# Shaping a minibinder against a polyketide cyclase

The surface this binder covers is made of strands bearing aromatic and methionine side chains, the loops around them, and a neighbouring helix. It belongs to a polyketide cyclase from a Paracoccaceae bacterium.

Target sequence: MPIEIQANVSAPVDKVWEYYTNPEHIVYWNFAADDWECTRAKSNLVPGGRFIYHMAAKDKSMGFDFEGAFTVIEANKHLAYKLDDDRNVQVLFCPQNNSKTAVKITFDPDSAHDDEFQRLGWQSILNNFKKYAEAKICD

Starting minibinder, 75 residues: MKLDLTDEEAMALMRVLFKIARDEKNPEVVKLAYRIAKDNFDVFSQVMSLLPYGKQPVRSLERRLKKRYEELKSQ

Computed backbone of the complex, before any changes:
């Protein structure tokens, strides 16, 4: 059963879209825990285009590539992609007003593991995004 | 070689296997590491899935070990 998470971001939808999809921004928020980082991000933001995020532990003990392909791209509204382990992800960008956007993410869980831990991990990344976007908009 | 690992042992071993993929110069050690990564895929995937990355970290480890082995054998 897909898992659903949400964050309310105090930023206009066009900025939320930019910060979520632009690799120059992605490296600053795309990690689940403070002892990890995203060191590089690349994406070809078109249907069928691929992305790769280079994930690394800050102590350099581990690193891996998180990869997938976009399936739906509707600017400022809807992003969907399939991860290389065949899990689908959908991200909806819902403007609440000119300065606030609800971001709703629905994703396929890994069937071998507890859904609540997966929800917390994905929510932690989304919370990092919210924090980044709200700070960035004030720059 | 499938090992009977606790979660803590599996995580520690994964860190060693990543270091082997990065730094090891003996192709036979890399070949053994690759076999261990493949033979223990499920337990390694289990300990990594507490993060949102699913099976991709273990798939990446396997690819890095294979690439390292091929590089060393082509020397």
């Amino acid at each position: 059963m897909p898992i659903e998470i949400q964050a309310n971001v105090s930023a206009p939808v066009d900025k939320v879209w930019e910060y979520y999809t632009n690799p120059e921004h992605i490296v600053y928020w795309n990690f689940a825990a403070d002892d990890w980082e995203c060191t590089r991000a690349k994406s070809n933001l078109v249907p069928g285009g691929r992305f790769i995020y280079h994930m690394a532990a800050k102590d350099k003990s581990m690193g891996f590539d998180f990869e997938g392909a976009f399936t739906v791209i509707e600017a400022n509204k809807h992003l969907a992609y399939k991860l290389d382990d065949d899990r689908n992800v959908q991200v909806l960008f819902c403007p609440q007003n000119n300065s606030k956007t609800a971001v709703k993410i629905t994703f396929d869980p890994d069937s071998a593991h507890d859904d609540e831990f997966q929800r917390l991990g994905w929510q932690s990344i989304l919370n990092n995004f919210k924090k980044y976007a709200e700070a960035k908009i004030c720059d | 070689m499938k090992l009977d690992l606790t979660d803590e042992e599996a995580m520690a071993l994964m860190r060693v296997l990543f270091k082997i993929a990065r730094d090891e110069k003996n192709p036979e050690v890399v070949k053994l590491a690759y076999r261990i990564a493949k033979d223990n895929f499920d337990v390694f995937s289990q300990v990594m899935s507490l993060l949102p990355y699913g099976k991709q970290p273990v798939r990446s480890l396997e690819r890095r070990l294979k690439k390292r082995y091929e590089e060393l054998k082509s020397q």

All structures and effects on binding described here are computed, not measured. Each mutant adds one binder mutation to the running best, which at first is the starting design, whose placement on the target is uncertain.

## P57Y

What happens when tyrosine replaces P57 in the binder's third helix? Predicted binding is reduced, and proline stays. Neither design can be placed reliably on the target, so contacts cannot explain the loss.

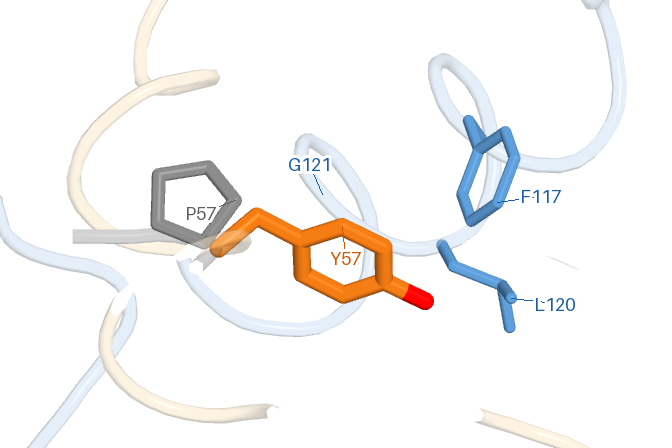
P57Y near target F117, L120 and G121, with the old binder laid onto the new pose, the old side chain gray, the new one orange and target residues blue. Only one of the repeated predictions is pictured each time, with dashes for its possible hydrogen bonds; the text counts only contacts that most of the models share.

## R15M

Does the first helix benefit from trading a charged arginine for methionine? The mutation is predicted to be neutral and is not kept. M15 rests against target M62, where the starting design had no dependable contact, but this brings no clear advantage.

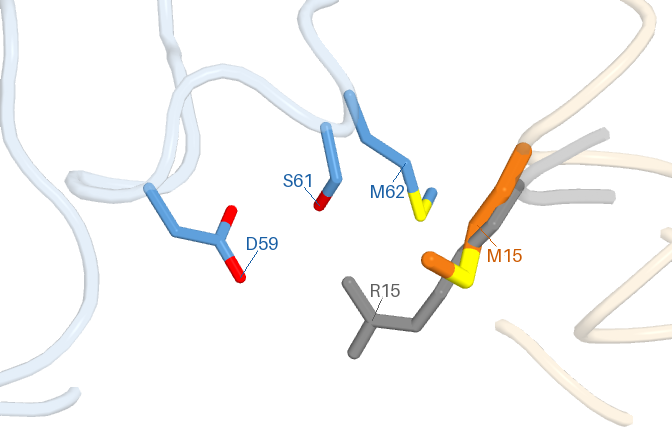
R15M beside target D59, S61 and M62.

## F18W

How does a larger aromatic ring fare in the same helix? Predicted binding is unchanged, so F18 remains. The binder's placement is uncertain with either ring, leaving no contacts to compare.

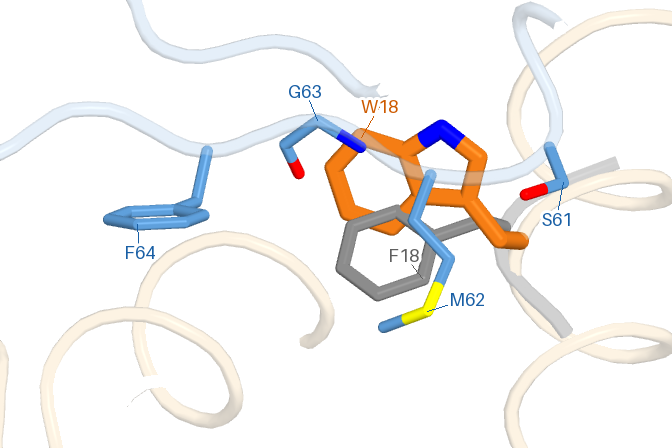
F18W with target S61, M62, G63 and F64.

## P52G

What if glycine replaces the proline in the loop between the second and third helices? The result is a predicted gain, and this mutant becomes the running best. The binder now has a defined placement, with G52 grazing target F66, G121, W122 and I125. Since glycine offers so little contact, it may help by removing bulk or freeing the loop's backbone to fit the site.

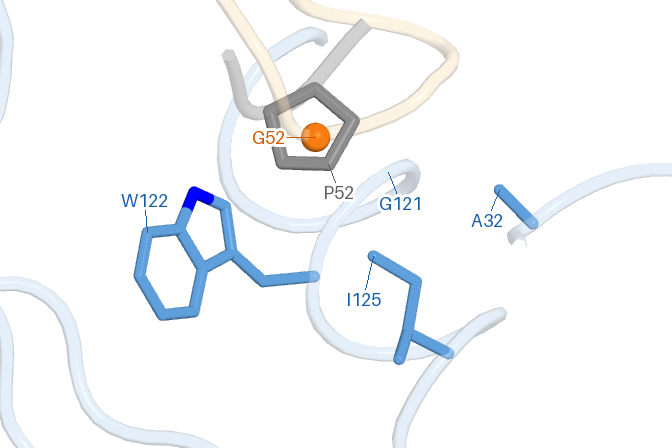
P52G among target A32, G121, W122 and I125.

## Y53F

Does the next loop residue need its hydroxyl? Removing it is predicted to improve binding, and Y53F is carried forward. Both rings nestle against target W36, M55, F64 and F66, and both residues hydrogen bond through their backbone to target R87. The contacts do not distinguish them, but such nonpolar surroundings plausibly favor a ring with no polar group to bury.

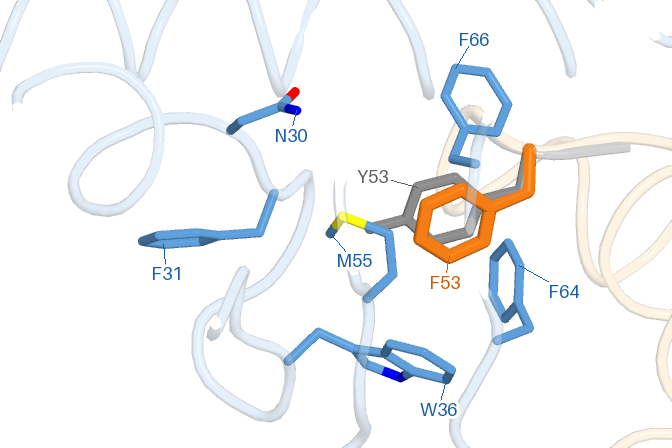
Y53F with target N30, F31, W36, M55, F64 and F66.

## Q46E

What does a negative charge do at position 46 in the second helix? Predicted binding stays about the same, and glutamine is retained. Q46 lies against target F117, while the similarly shaped E46 touches target H113 too, without evident benefit.

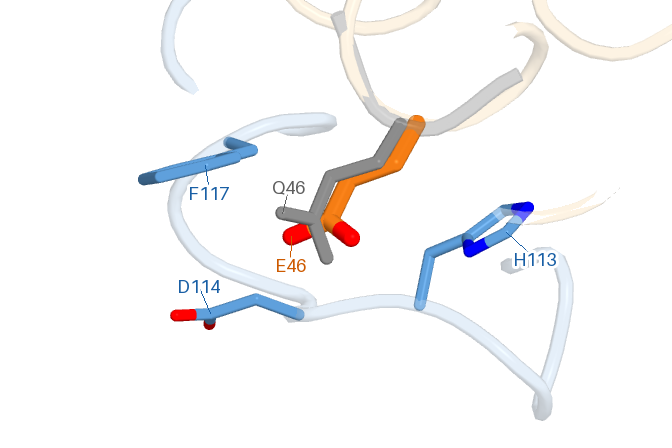
Q46E beside target H113, D114 and F117.

## P57L

Can leucine stand in for the proline of the third helix? It gives a predicted loss and is dropped. P57 contacts target F64; L57 also reaches target W36, and new contacts appear elsewhere. However, binder F53 loses its packing with target F66 and its hydrogen bond to target R87, and binder Q56 loses its bond to the backbone of target E67. These interactions seem to be worth more than their replacements.

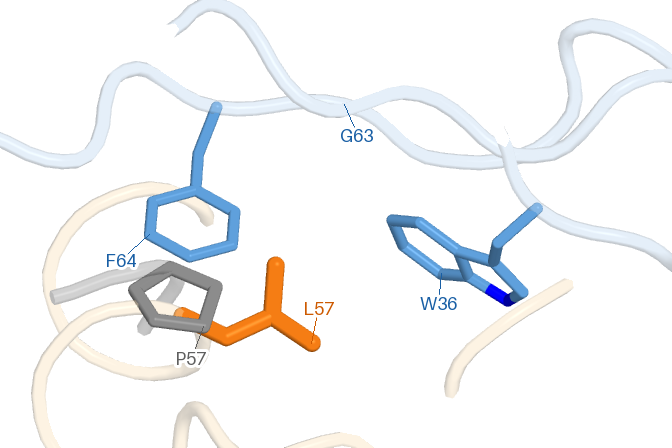
P57L with target W36, G63 and F64.

## R64K

Does it matter which positive residue occupies position 64 in the third helix? Lysine is predicted to be beneficial and joins the running best. R64 donates a hydrogen bond to the backbone of target G63, which K64 only brushes. Losing a bond does not account for a gain, so the cause remains unclear.

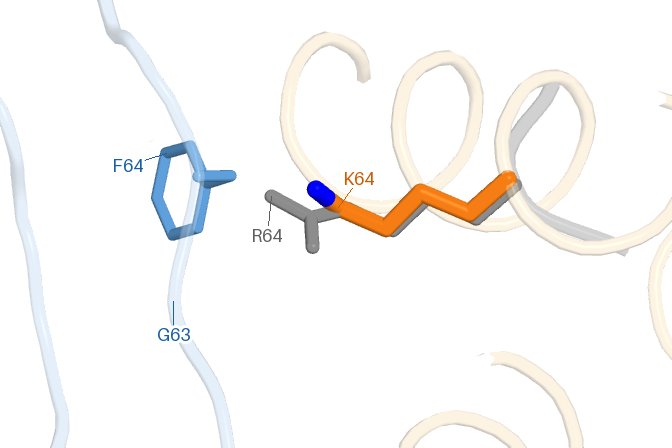
R64K near target G63 and F64.

## M48I

What follows when branched isoleucine replaces methionine in the second helix? The mutation is predicted to impair binding, so M48 stays. Methionine has no persistent target contact, and isoleucine only skims target F64. Despite new contacts elsewhere, including a salt bridge from binder R15 to target D35, binder S45 and Q46 leave target H113, and binder F53 leaves target F66. Branching may shift how the helix sits.

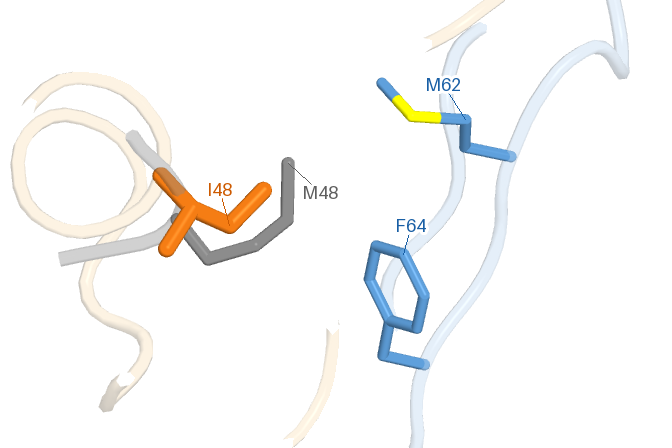
M48I near target M62 and F64.

## F53W

How does tryptophan compare with phenylalanine in the loop? It brings a large predicted loss and is discarded. W53 keeps the same target partners, W36, M55, F64 and F66, and the backbone bond to target R87. The contacts alone give no explanation, though the larger ring may fit the space poorly.

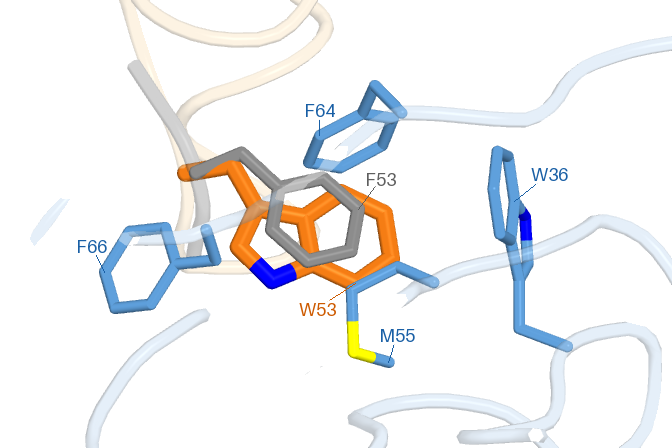
F53W among target W36, M55, F64 and F66.

## L50G

What is the effect of removing the side chain of L50 in the second helix? Predicted binding is greatly improved, making this the running best. L50 leans on target F117, whereas G50 lightly touches target A32, F117 and G121. Packing is also lost between binder S45 and target H113, and between binder Q46 and target F117. Glycine usually costs a helix stability, but here it may relieve crowding against the target's helix.

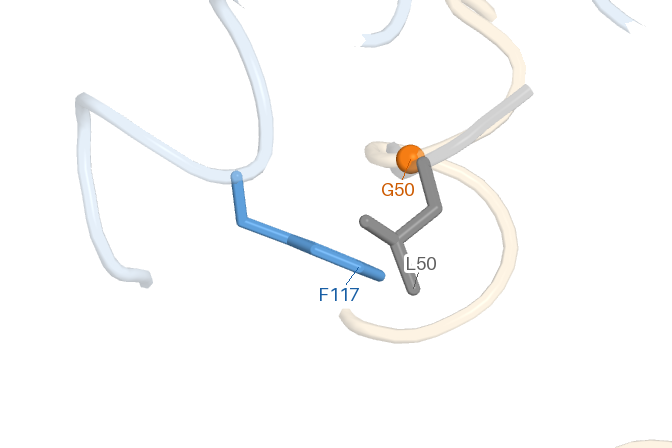
L50G beside target F117.

## F53M

Can a flexible nonpolar chain do the job of the ring at position 53? Methionine is predicted to be strongly deleterious, and F53 is kept. M53 meets the same hydrophobic cluster and retains the bond to target R87, while binder M48 and L51 even gain contacts. A flat, rigid ring probably fills this aromatic site in a way methionine cannot.

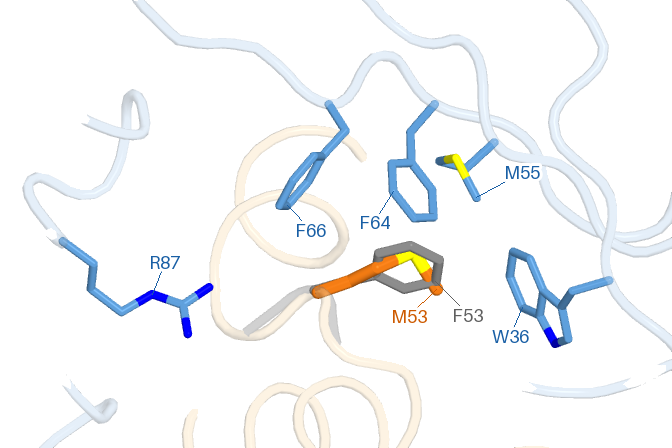
F53M with target W36, M55, F64, F66 and R87.

## P57S

How does a small polar residue fare at position 57? Predicted binding is sharply reduced, so proline remains. Serine exchanges packing against target F64 for a hydrogen bond to the backbone of target D65. Binder M48 gains contact with target W36 and F64, but binder F53 parts from target F66. With tyrosine, leucine and serine all behind proline, its constrained backbone may be what positions the nearby loop.

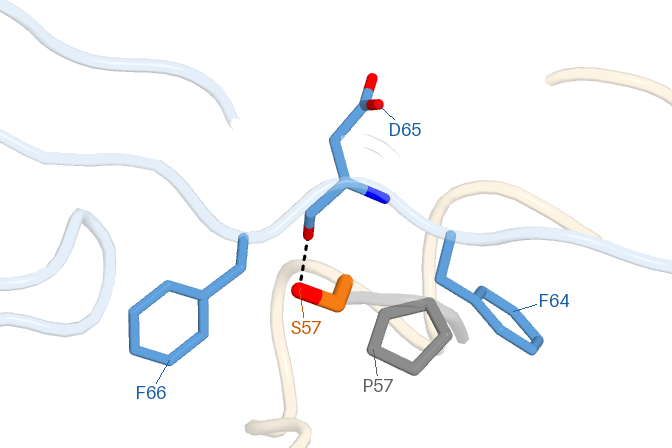
P57S with target F64, D65 and F66.

## R22H

What changes when histidine replaces R22 in the first helix? The predicted effect is neutral, and the running best stands. Arginine only grazes target K60 and S61, and histidine makes no lasting contact, which suggests there is little to lose here.

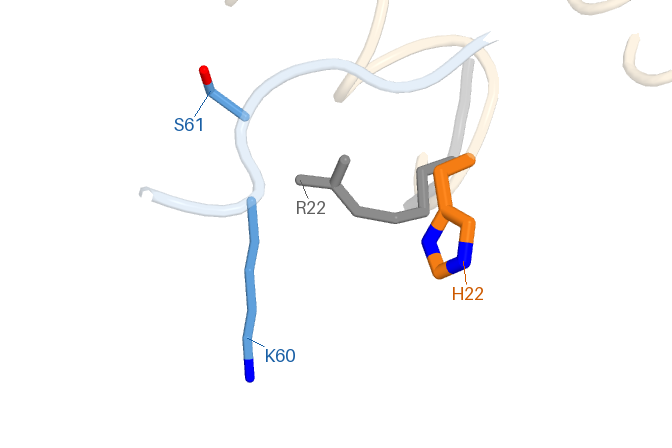
R22H near target K60 and S61.

## M14L

Does leucine differ from methionine at position 14 of that helix? Predicted binding is essentially unchanged, and the mutation is set aside. Either side chain just reaches target M62. A new hydrogen bond from binder R22 to the backbone of target K60, and packing of binder M48 against target W36, bring no net benefit.

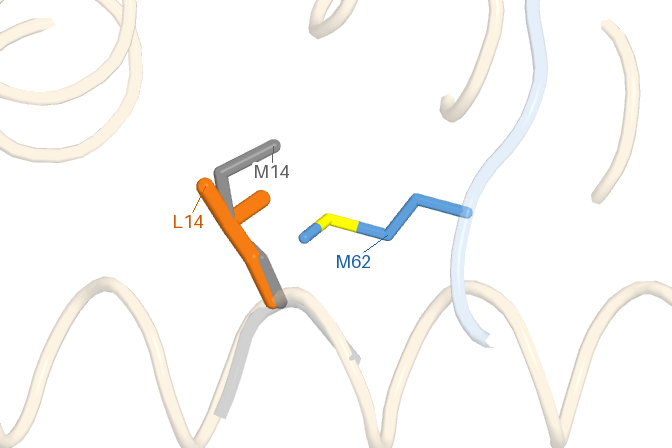
M14L beside target M62.

## F18A

What if the ring at position 18 is cut back to alanine? This is predicted to impair binding, so phenylalanine stays. F18 presses against target M62, while A18 scarcely reaches target S61 and M62. New contacts, including binder M14 with target M62, apparently fail to replace the ring's hydrophobic cover.

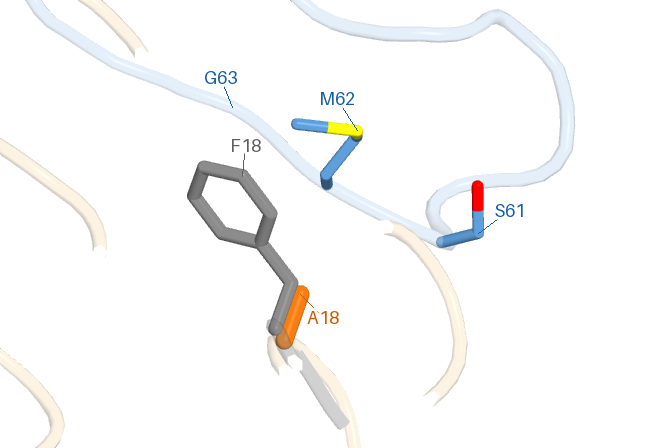
F18A with target S61, M62 and G63.

## S45P

How does the second helix respond to proline at position 45? The predicted loss is large, and serine is retained. S45 lightly touches target D110 and H113, and P45 only the latter. Contacts form elsewhere, but binder S49 comes away from target Q118. Proline lacks the backbone hydrogen used in helical bonding and may distort this stretch.

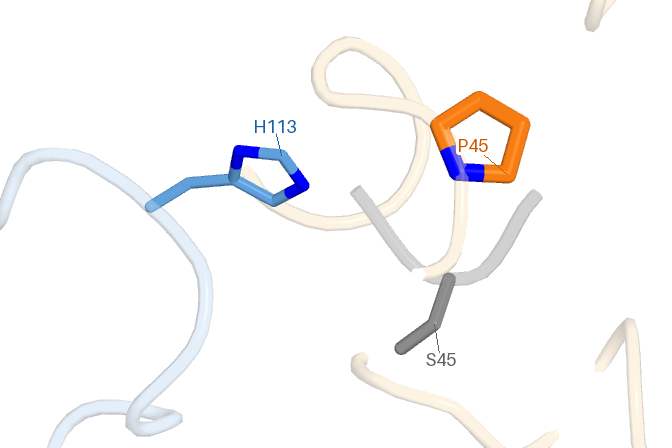
S45P near target H113, with the old binder laid onto the new pose.

## P52G+Y53F+R64K+L50G

The overall best design carries these four mutations. It shows a large predicted gain over the start, and its interface is modelled with confidence.

Final sequence: MKLDLTDEEAMALMRVLFKIARDEKNPEVVKLAYRIAKDNFDVFSQVMSGLGFGKQPVRSLERKLKKRYEELKSQ

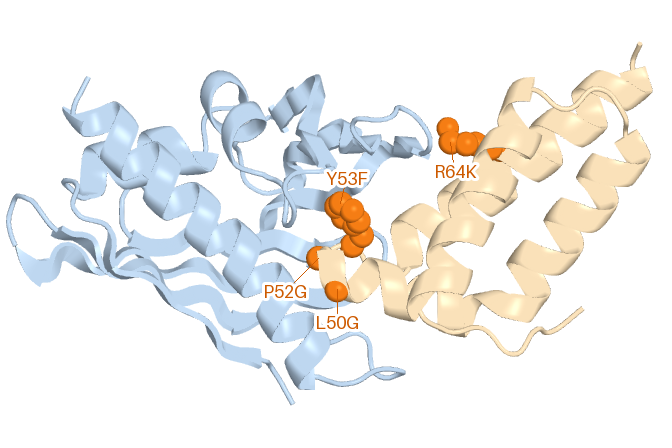
The final complex, with the target pale blue, the binder pale orange and side chains that differ from the start as orange spheres.

## What this target wants from a binder

The predictions favor phenylalanine at binder position 53, seated among target W36, M55, F64 and F66 with its backbone bonded to target R87. Nearby, they favor glycine at binder positions 50 and 52, and proline at 57 against target F64. Lysine is preferred to arginine at binder position 64, for no clear structural reason.

Around this core, binder L51 meets target W36, and binder Q56 lies against target F66 and D85 while bonding to the backbone of target E67. Binder M11, R15 and F18 cover target M62, with a ring preferred to alanine at 18. Binder Q46 and S49 engage target H113 and Q118, respectively.

The predictions argue against tyrosine and especially tryptophan or methionine at binder position 53, and against replacing P57, leucine at 50, isoleucine at 48 and proline at 45. Extra contacts are a poor guide on their own: every mutant that separates binder F53 from target F66 gains contacts elsewhere, yet is predicted to bind less well.